# Side-chain changes in a nanobody designed against a chorismate mutase domain-containing protein

The target was a chorismate mutase domain-containing protein, with the sequence: MPEPKDSIGRQQQIRQEDSAAIDQQIARLEEDIRRLKIDFDIYFNGGSKRAPHEARGRVEAQIKKLSDNRSLNYAQRYLLTSIISRYHSYRELWRRIMKERNEPFF

The starting nanobody, numbered sequentially along its chain like the target, was: ELQLVESGGGLVQAGGSLTVSCAASGFTFRFYNMGWSRQAPGKERELVAYIAMSGSAKYEDTVKGRFTISRDNAKNTLYLQMNSLKPEDTAMYYCARWVGGPGDYAYWGQGTQVTVSG

A model of the two together, with the target as the first chain:
């Protein structure tokens, strides 16, 4: 009787594919945060008419999706926590500027 | 209370230099975009120089290379260094605080007179 070697190998391949996909999502999140910071800087310096709240909403949705994902390994969780901490520092600065300018911040 | 107080204006000969200053109070200076506008007799007020909260500067074409806008966030002070002055630069110079960028609503000071003779 062949032991279901294909079954075990398929589970390992699925975990590796899931881990690679999570790595890509974390990298995309970090790039989107970098882009968002640039867009807020442009806004605060008078270079655009509207604050980039749609893009901020998308970044926060990515953060929630990754934070709720139970398949992150220790290294991925550690990296994600670092990225989220940096994001919250940016968000707090943006909130203070907008409050001082009497602008809504959702 | 929000205040913008300009100073440093005066009479100067053509080709000369002058620095005007704007002391700001009553708001968090480093969070705002700032600028200088001027109004000559019989003319409309025009933007001269703009400095973003980042420190990035923009200039009206007729003053590029002669005027330098700067800010000192620790002293809540805006500066305009004016070199190679021309009679056409004669105007009342106003400090401006912008909510957004140039062309949006701004708060103005009372102005300081710059007169260029010769």
């Amino acid at each position: 009787m062949p032991e279901p070697k294909d079954s075990i190998g398929r589970q390992q391949q699925i975990r590796q594919e899931d881990s690679a996909a999570i790595d890509q999502q974390i990298a995309r999140l970090e790039e989107d945060i970098r882009r968002l910071k640039i867009d807020f800087d442009i806004y605060f310096n008078g270079g655009s008419k509207r604050a980039p709240h749609e893009a901020r909403g998308r970044v926060e949705a990515q953060i929630k999706k990754l934070s709720d994902n139970r398949s992150l390994n220790y290294a991925q969780r550690y990296l994600l926590t670092s990225i989220i901490s940096r994001y919250h520092s940016y968000r707090e600065l943006w909130r203070r500027i907008m409050k001082e300018r009497n602008e809504p911040f959702f | 209370e929000l205040q913008l107080v300009e100073s440093g204006g005066g009479l100067v000969q053509a080709g000369g230099s002058l620095t005007v200053s704007c002391a700001a109070s009553g708001f968090t200076f480093r969070f705002y975009n700032m600028g200088w506008s001027r109004q000559a007799p019989g003319k409309e007020r025009e933007l001269v120089a703009y400095i973003a909260m980042s420190g990035s500067a923009k200039y009206e074409d007729t003053v590029k290379g002669r005027f330098t806008i700067s800010r000192d966030n620790a002293k809540n002070t805006l500066y305009l260094q004016m070199n190679s002055l021309k009679p056409e630069d004669t105007a009342m110079y106003y400090c401006a605080r912008w909510v957004g960028g140039p062309g949006d609503y701004a708060y103005w000071g009372q102005g300081t007179q710059v007169t260029v003779s010769g």

All structures and outcomes were computed rather than measured, and each reported change in binding reflects how a structure prediction model judged that variant's interface.

## CDR2 beside target residues F44 and N45

In the first step, swapping in S54G was predicted to make the nanobody a stronger binder. In CDR2, S54 had formed hydrogen bonds to target N45 through its backbone and its side chain. Glycine kept only the backbone bond, while binder V99 gained a contact with target R101. The hydroxyl thus appeared dispensable, and glycine's flexibility may have let the loop settle more comfortably. The S54G design became the template, the running best on which further changes were made.

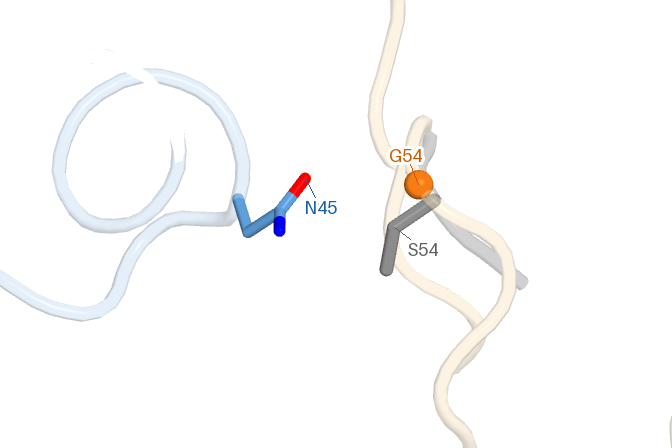
Close-up of S54G beside target N45, with the old side chain in gray, the new one in orange and the target in blue. Throughout, dashed lines are the polar contacts of just the one model drawn; a bond that most other predictions lack is treated as absent in the text.

For M53V, at the adjacent position, the prediction was that binding deteriorated sharply. M53 had rested against the hydrophobic target residues F44 and I97, and with valine the nanobody could not be placed reliably on the target. A short, branched side chain probably could not reach the surface that methionine covered. The change was discarded.

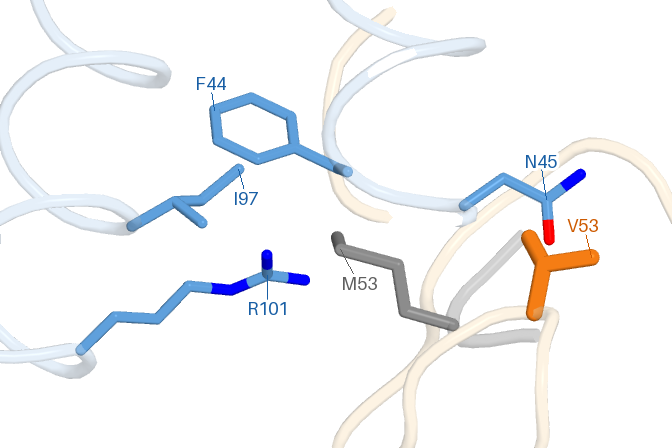
The M53V change, shown with target F44, N45, I97 and R101.

M53Y was likely a major setback as well. Tyrosine offered ample bulk for target F44 and I97, yet no dependable binding arrangement emerged. Together with valine, this suggested that the patch suited a long, flexible side chain better than a short one or a rigid ring. The template kept M53.

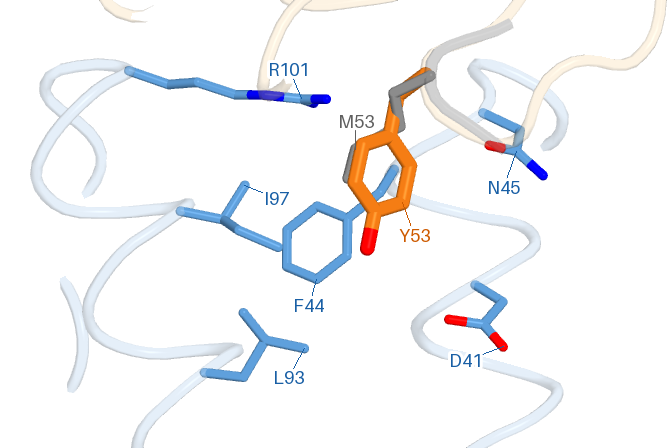
The M53Y change among target D41, F44, N45, L93, I97 and R101.

## CDR3 and CDR1 around target residues R101 and F44

Within CDR3, the V99I change left the predicted affinity essentially unaltered. V99 had lain against target R101 and hydrogen-bonded to it through the backbone. Isoleucine preserved the bond but lost the close packing, which implied that this packing contributed little. With nothing gained, V99 stayed.

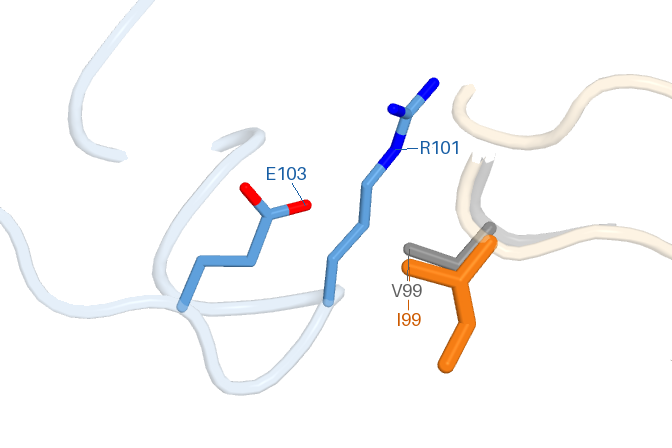
The V99I change near target R101 and E103.

Introducing N33T in CDR1 was expected to leave the nanobody a much weaker binder. N33 had formed a hydrogen bond to the backbone of target F44 while sitting against target N45, whereas the threonine variant had no well-defined placement. Threonine is also polar, but its hydroxyl lies closer to the main chain and may have fallen short of the target backbone. The template was unchanged.

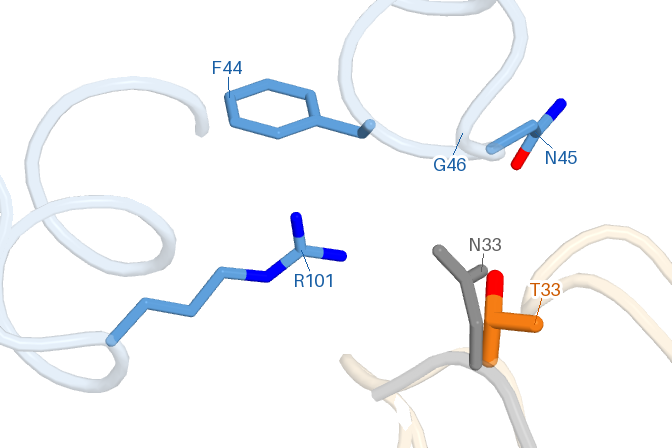
The N33T variant laid onto the template's pose, with target F44, N45, G46 and R101.

The computed verdict on N33E was similar: binding deteriorated greatly. The model could not settle on a complex, so no new contacts could be assigned. Glutamate is longer than asparagine and cannot ordinarily donate a hydrogen bond, and its negative charge would plausibly be unwelcome beside the backbone carbonyl of target F44. N33 was again retained.

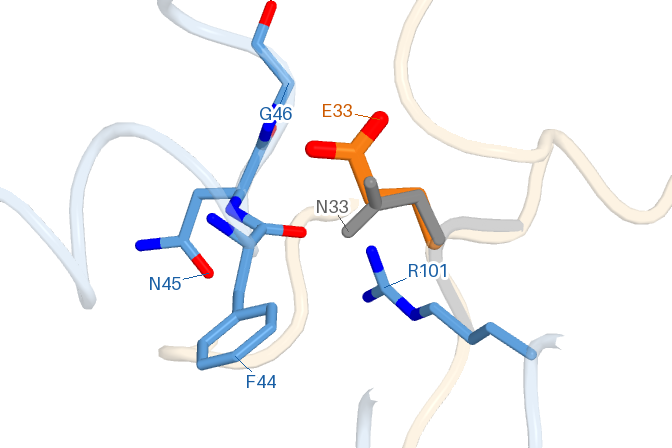
The N33E variant superimposed on the template's pose, beside target F44, N45, G46 and R101.

W98Y, in CDR3, was likely an improvement. Neither tryptophan nor tyrosine touched the target consistently, and the neighboring binder residue V99 lost both its backbone hydrogen bond and its packing with target R101. The contacts therefore did not explain the gain, although an indirect effect on loop shape was possible. The change was carried forward, making the template S54G/W98Y.

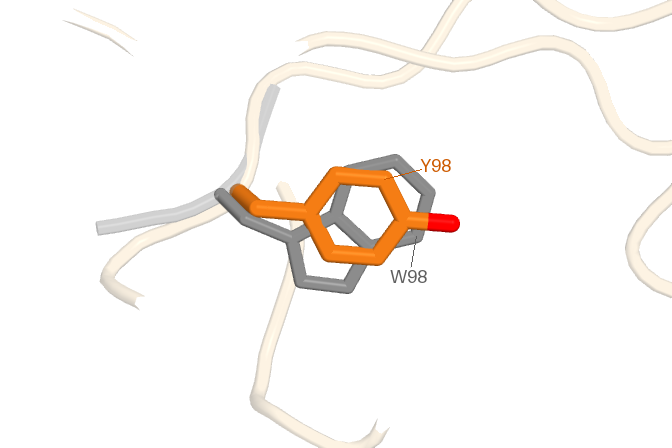
The W98Y change, with no target residue near enough to be drawn.

## CDR2 near target residues D41 and N45

Within CDR2, the G54H change greatly decreased the modelled affinity. Histidine kept glycine's backbone hydrogen bond to target N45, added a side-chain bond to the same residue and pressed against target D41 and N45. These added contacts did not account for the loss. Since glycine had also outperformed serine, a side chain here may have imposed a cost on the loop's conformation that outweighed its interactions. G54 remained.

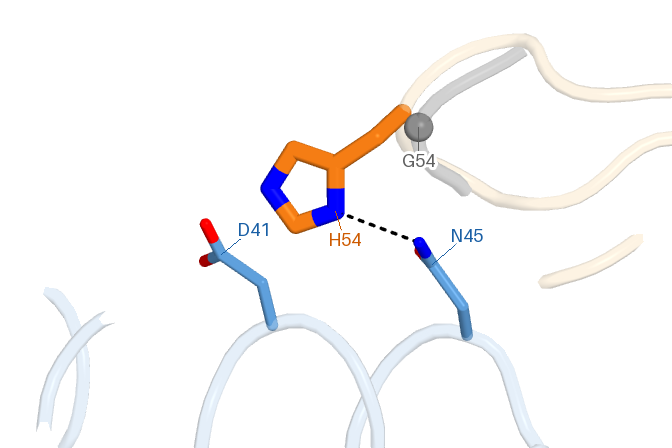
The G54H change next to target D41 and N45.

Swapping in G54K was also predicted to give a far weaker binder. Lysine might in principle have paired with target D41, but the defined backbone contact with target N45 gave way to an uncertain placement of the whole nanobody. The result fitted the inference that this position favored glycine's small size or backbone freedom, and the change was dropped.

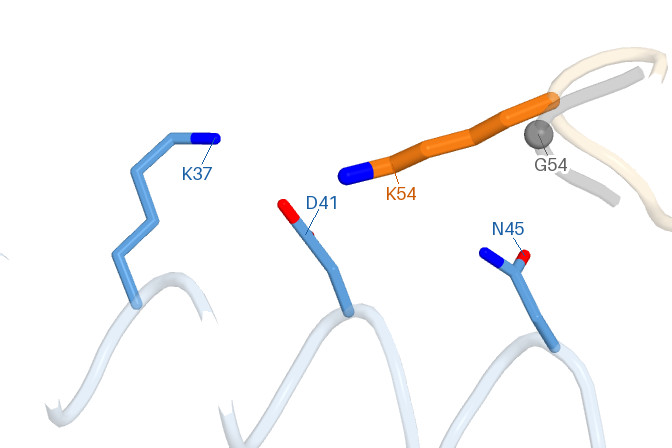
The G54K variant laid onto the template's pose, with target K37, D41 and N45.

## CDR1 along the target helix bearing E100

For F27H, the conclusion from the model was that binding deteriorated severely. F27 had only grazed target E100, yet the histidine variant yielded no trustworthy complex. So marginal a contact could hardly explain the result. Phenylalanine at this position often tucks into the body of an antibody domain, and a more polar ring may have supported CDR1 less well. The template kept F27.

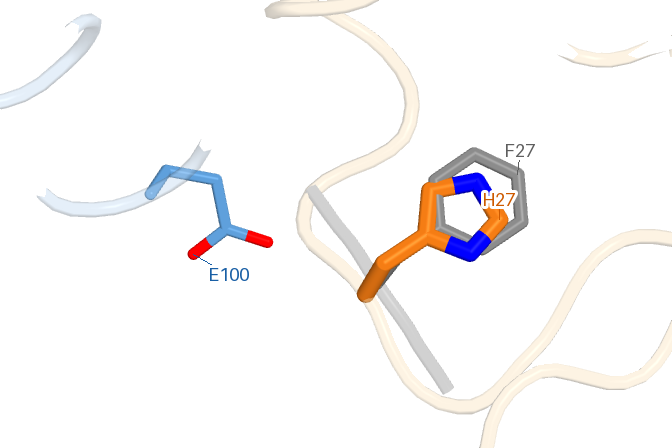
The F27H change near target E100.

Y32W was likely a change for the better. Y32 had lain against target E100 and R101 and hydrogen-bonded to the backbone of E100. Tryptophan maintained the packing, and the hydrogen bond now went to the E100 side chain. The indole NH is a suitable donor for a carboxylate, and the broader ring may also have covered the aliphatic stems of these charged residues more fully. The change was adopted, giving the template Y32W/S54G/W98Y.

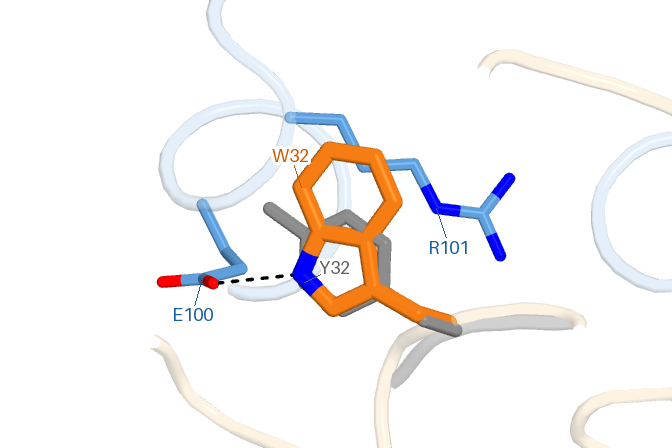
The Y32W change against target E100 and R101.

## CDR1 and CDR2 across target residues N45 and I97

Within CDR2, the A52T change lowered the predicted affinity. Alanine and threonine both sat against target N45, so the contacts alone did not distinguish them. Threonine's larger, branched side chain may have crowded a spot where a methyl group sufficed, and its hydroxyl found no bonding partner on the target. A52 was kept.

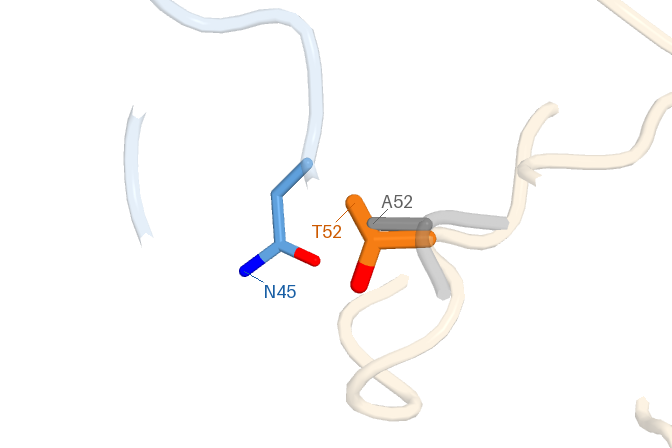
The A52T change beside target N45.

Putting F31Q into CDR1 was expected to leave the nanobody a far weaker binder. In the template, F31 lay across target L93, R96, I97 and E100, and its backbone formed a hydrogen bond to target R101. With glutamine, the model found no convincing way to seat the nanobody. A flexible polar amide was presumably a poor substitute for an aromatic ring on this partly hydrophobic helix face, and the change was rejected.

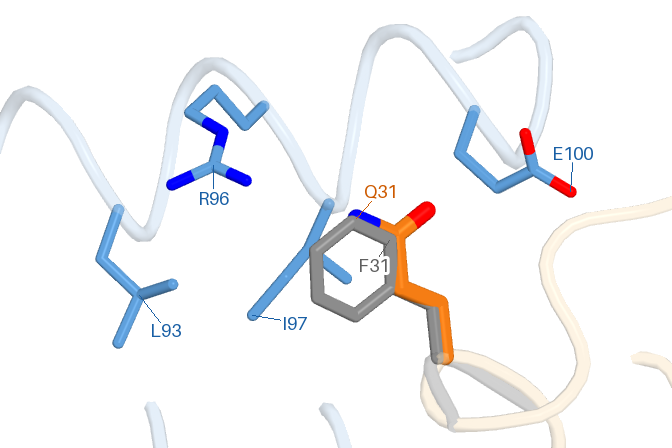
The F31Q variant overlaid on the template's pose, with target L93, R96, I97 and E100.

The predicted outcome of N33L was that binding fell steeply. Leucine resembles asparagine in shape, but its side chain could not supply the hydrogen bond to the backbone of target F44, and the complex again became uncertain. With threonine and glutamate having fared similarly, the position appeared to need both the reach and the hydrogen-bond donor of asparagine. N33 stayed in the template.

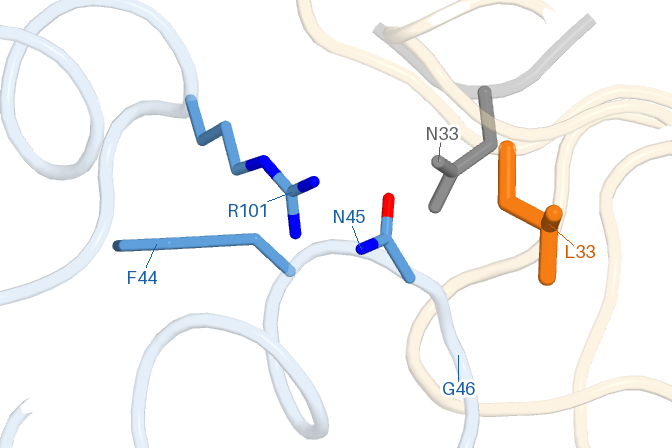
The N33L change, shown with target F44, N45, G46 and R101.

Y50Q, in CDR2, was likely a setback. Y50 had hydrogen-bonded to the backbone of target N45, whereas glutamine made no persistent contact with the target. This step alone could not show whether the missing bond or the missing ring was responsible. The change was not retained.

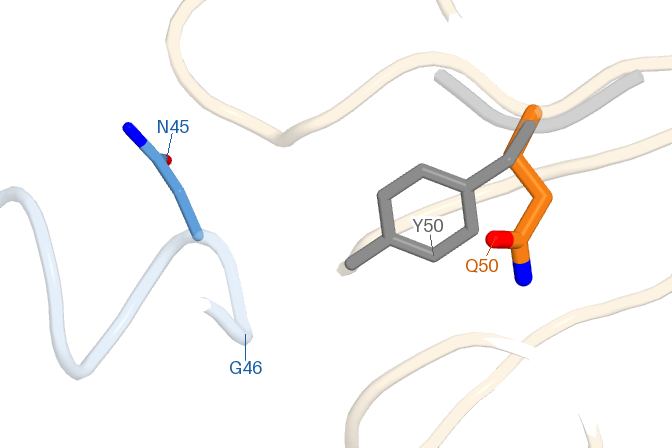
The Y50Q change near target N45 and G46.

At the same position, the Y50F change did not appreciably alter the computed affinity. Lacking the hydroxyl, phenylalanine lost the hydrogen bond and only brushed target N45. Comparison with glutamine therefore suggested that the aromatic ring mattered more than the bond, perhaps because it filled space or supported neighboring binder residues. The template kept Y50.

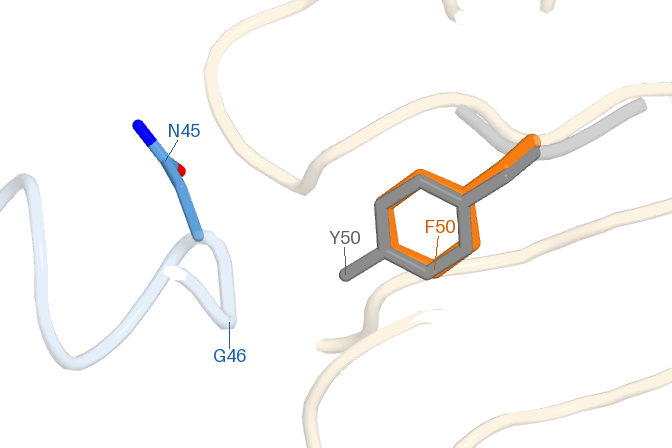
The Y50F change near target N45 and G46.

## The interface as a whole

The best design was Y32W/S54G/W98Y, which had a confidently modelled interface and was predicted to bind far better than the starting nanobody.

Its sequence was: ELQLVESGGGLVQAGGSLTVSCAASGFTFRFWNMGWSRQAPGKERELVAYIAMGGSAKYEDTVKGRFTISRDNAKNTLYLQMNSLKPEDTAMYYCARYVGGPGDYAYWGQGTQVTVSG

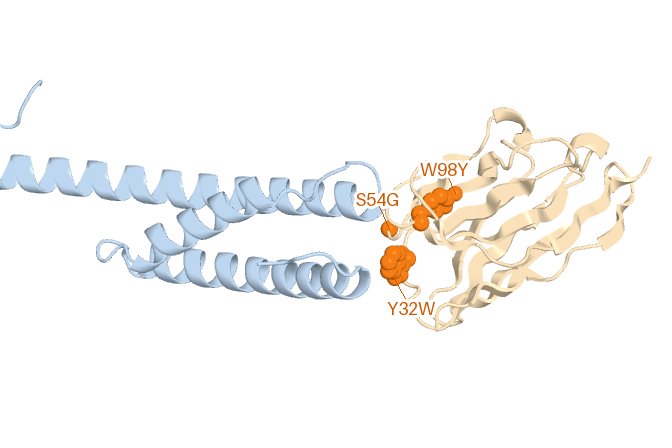
The whole final complex, with the target in pale blue, the binder in pale orange and the side chains that differ from the start as orange spheres.

The predictions favored a binder that used CDR1 and CDR2 to span the target helix from L93 to R101 and the adjoining patch at F44 and N45. On the helix, they favored aromatic side chains, with binder F31 covering the hydrophobic face and W32 lying against target E100 and R101 while hydrogen-bonding to E100. Binder T28 also bonded to E100, and binder R30 sat close to the like-charged target R96, but neither position was varied.

Around target F44 and N45, exact fit appeared to matter more than added contact. The preferred binder residues were asparagine at 33 to bond to the target backbone, flexible methionine at 53 to bridge F44 and I97, small alanine at 52 and glycine at 54. Position 50 was served about equally by tyrosine and phenylalanine. In CDR3, tyrosine was preferred to tryptophan at 98 without any steady target contact, and position 99 accepted valine or isoleucine.

The predictions argued against replacing the binder's aromatic residues at 27, 31 and 50 with markedly more polar ones, against adding bulk at 52 or 54, and against exchanging N33 or M53 for residues that matched them only in general polarity or shape.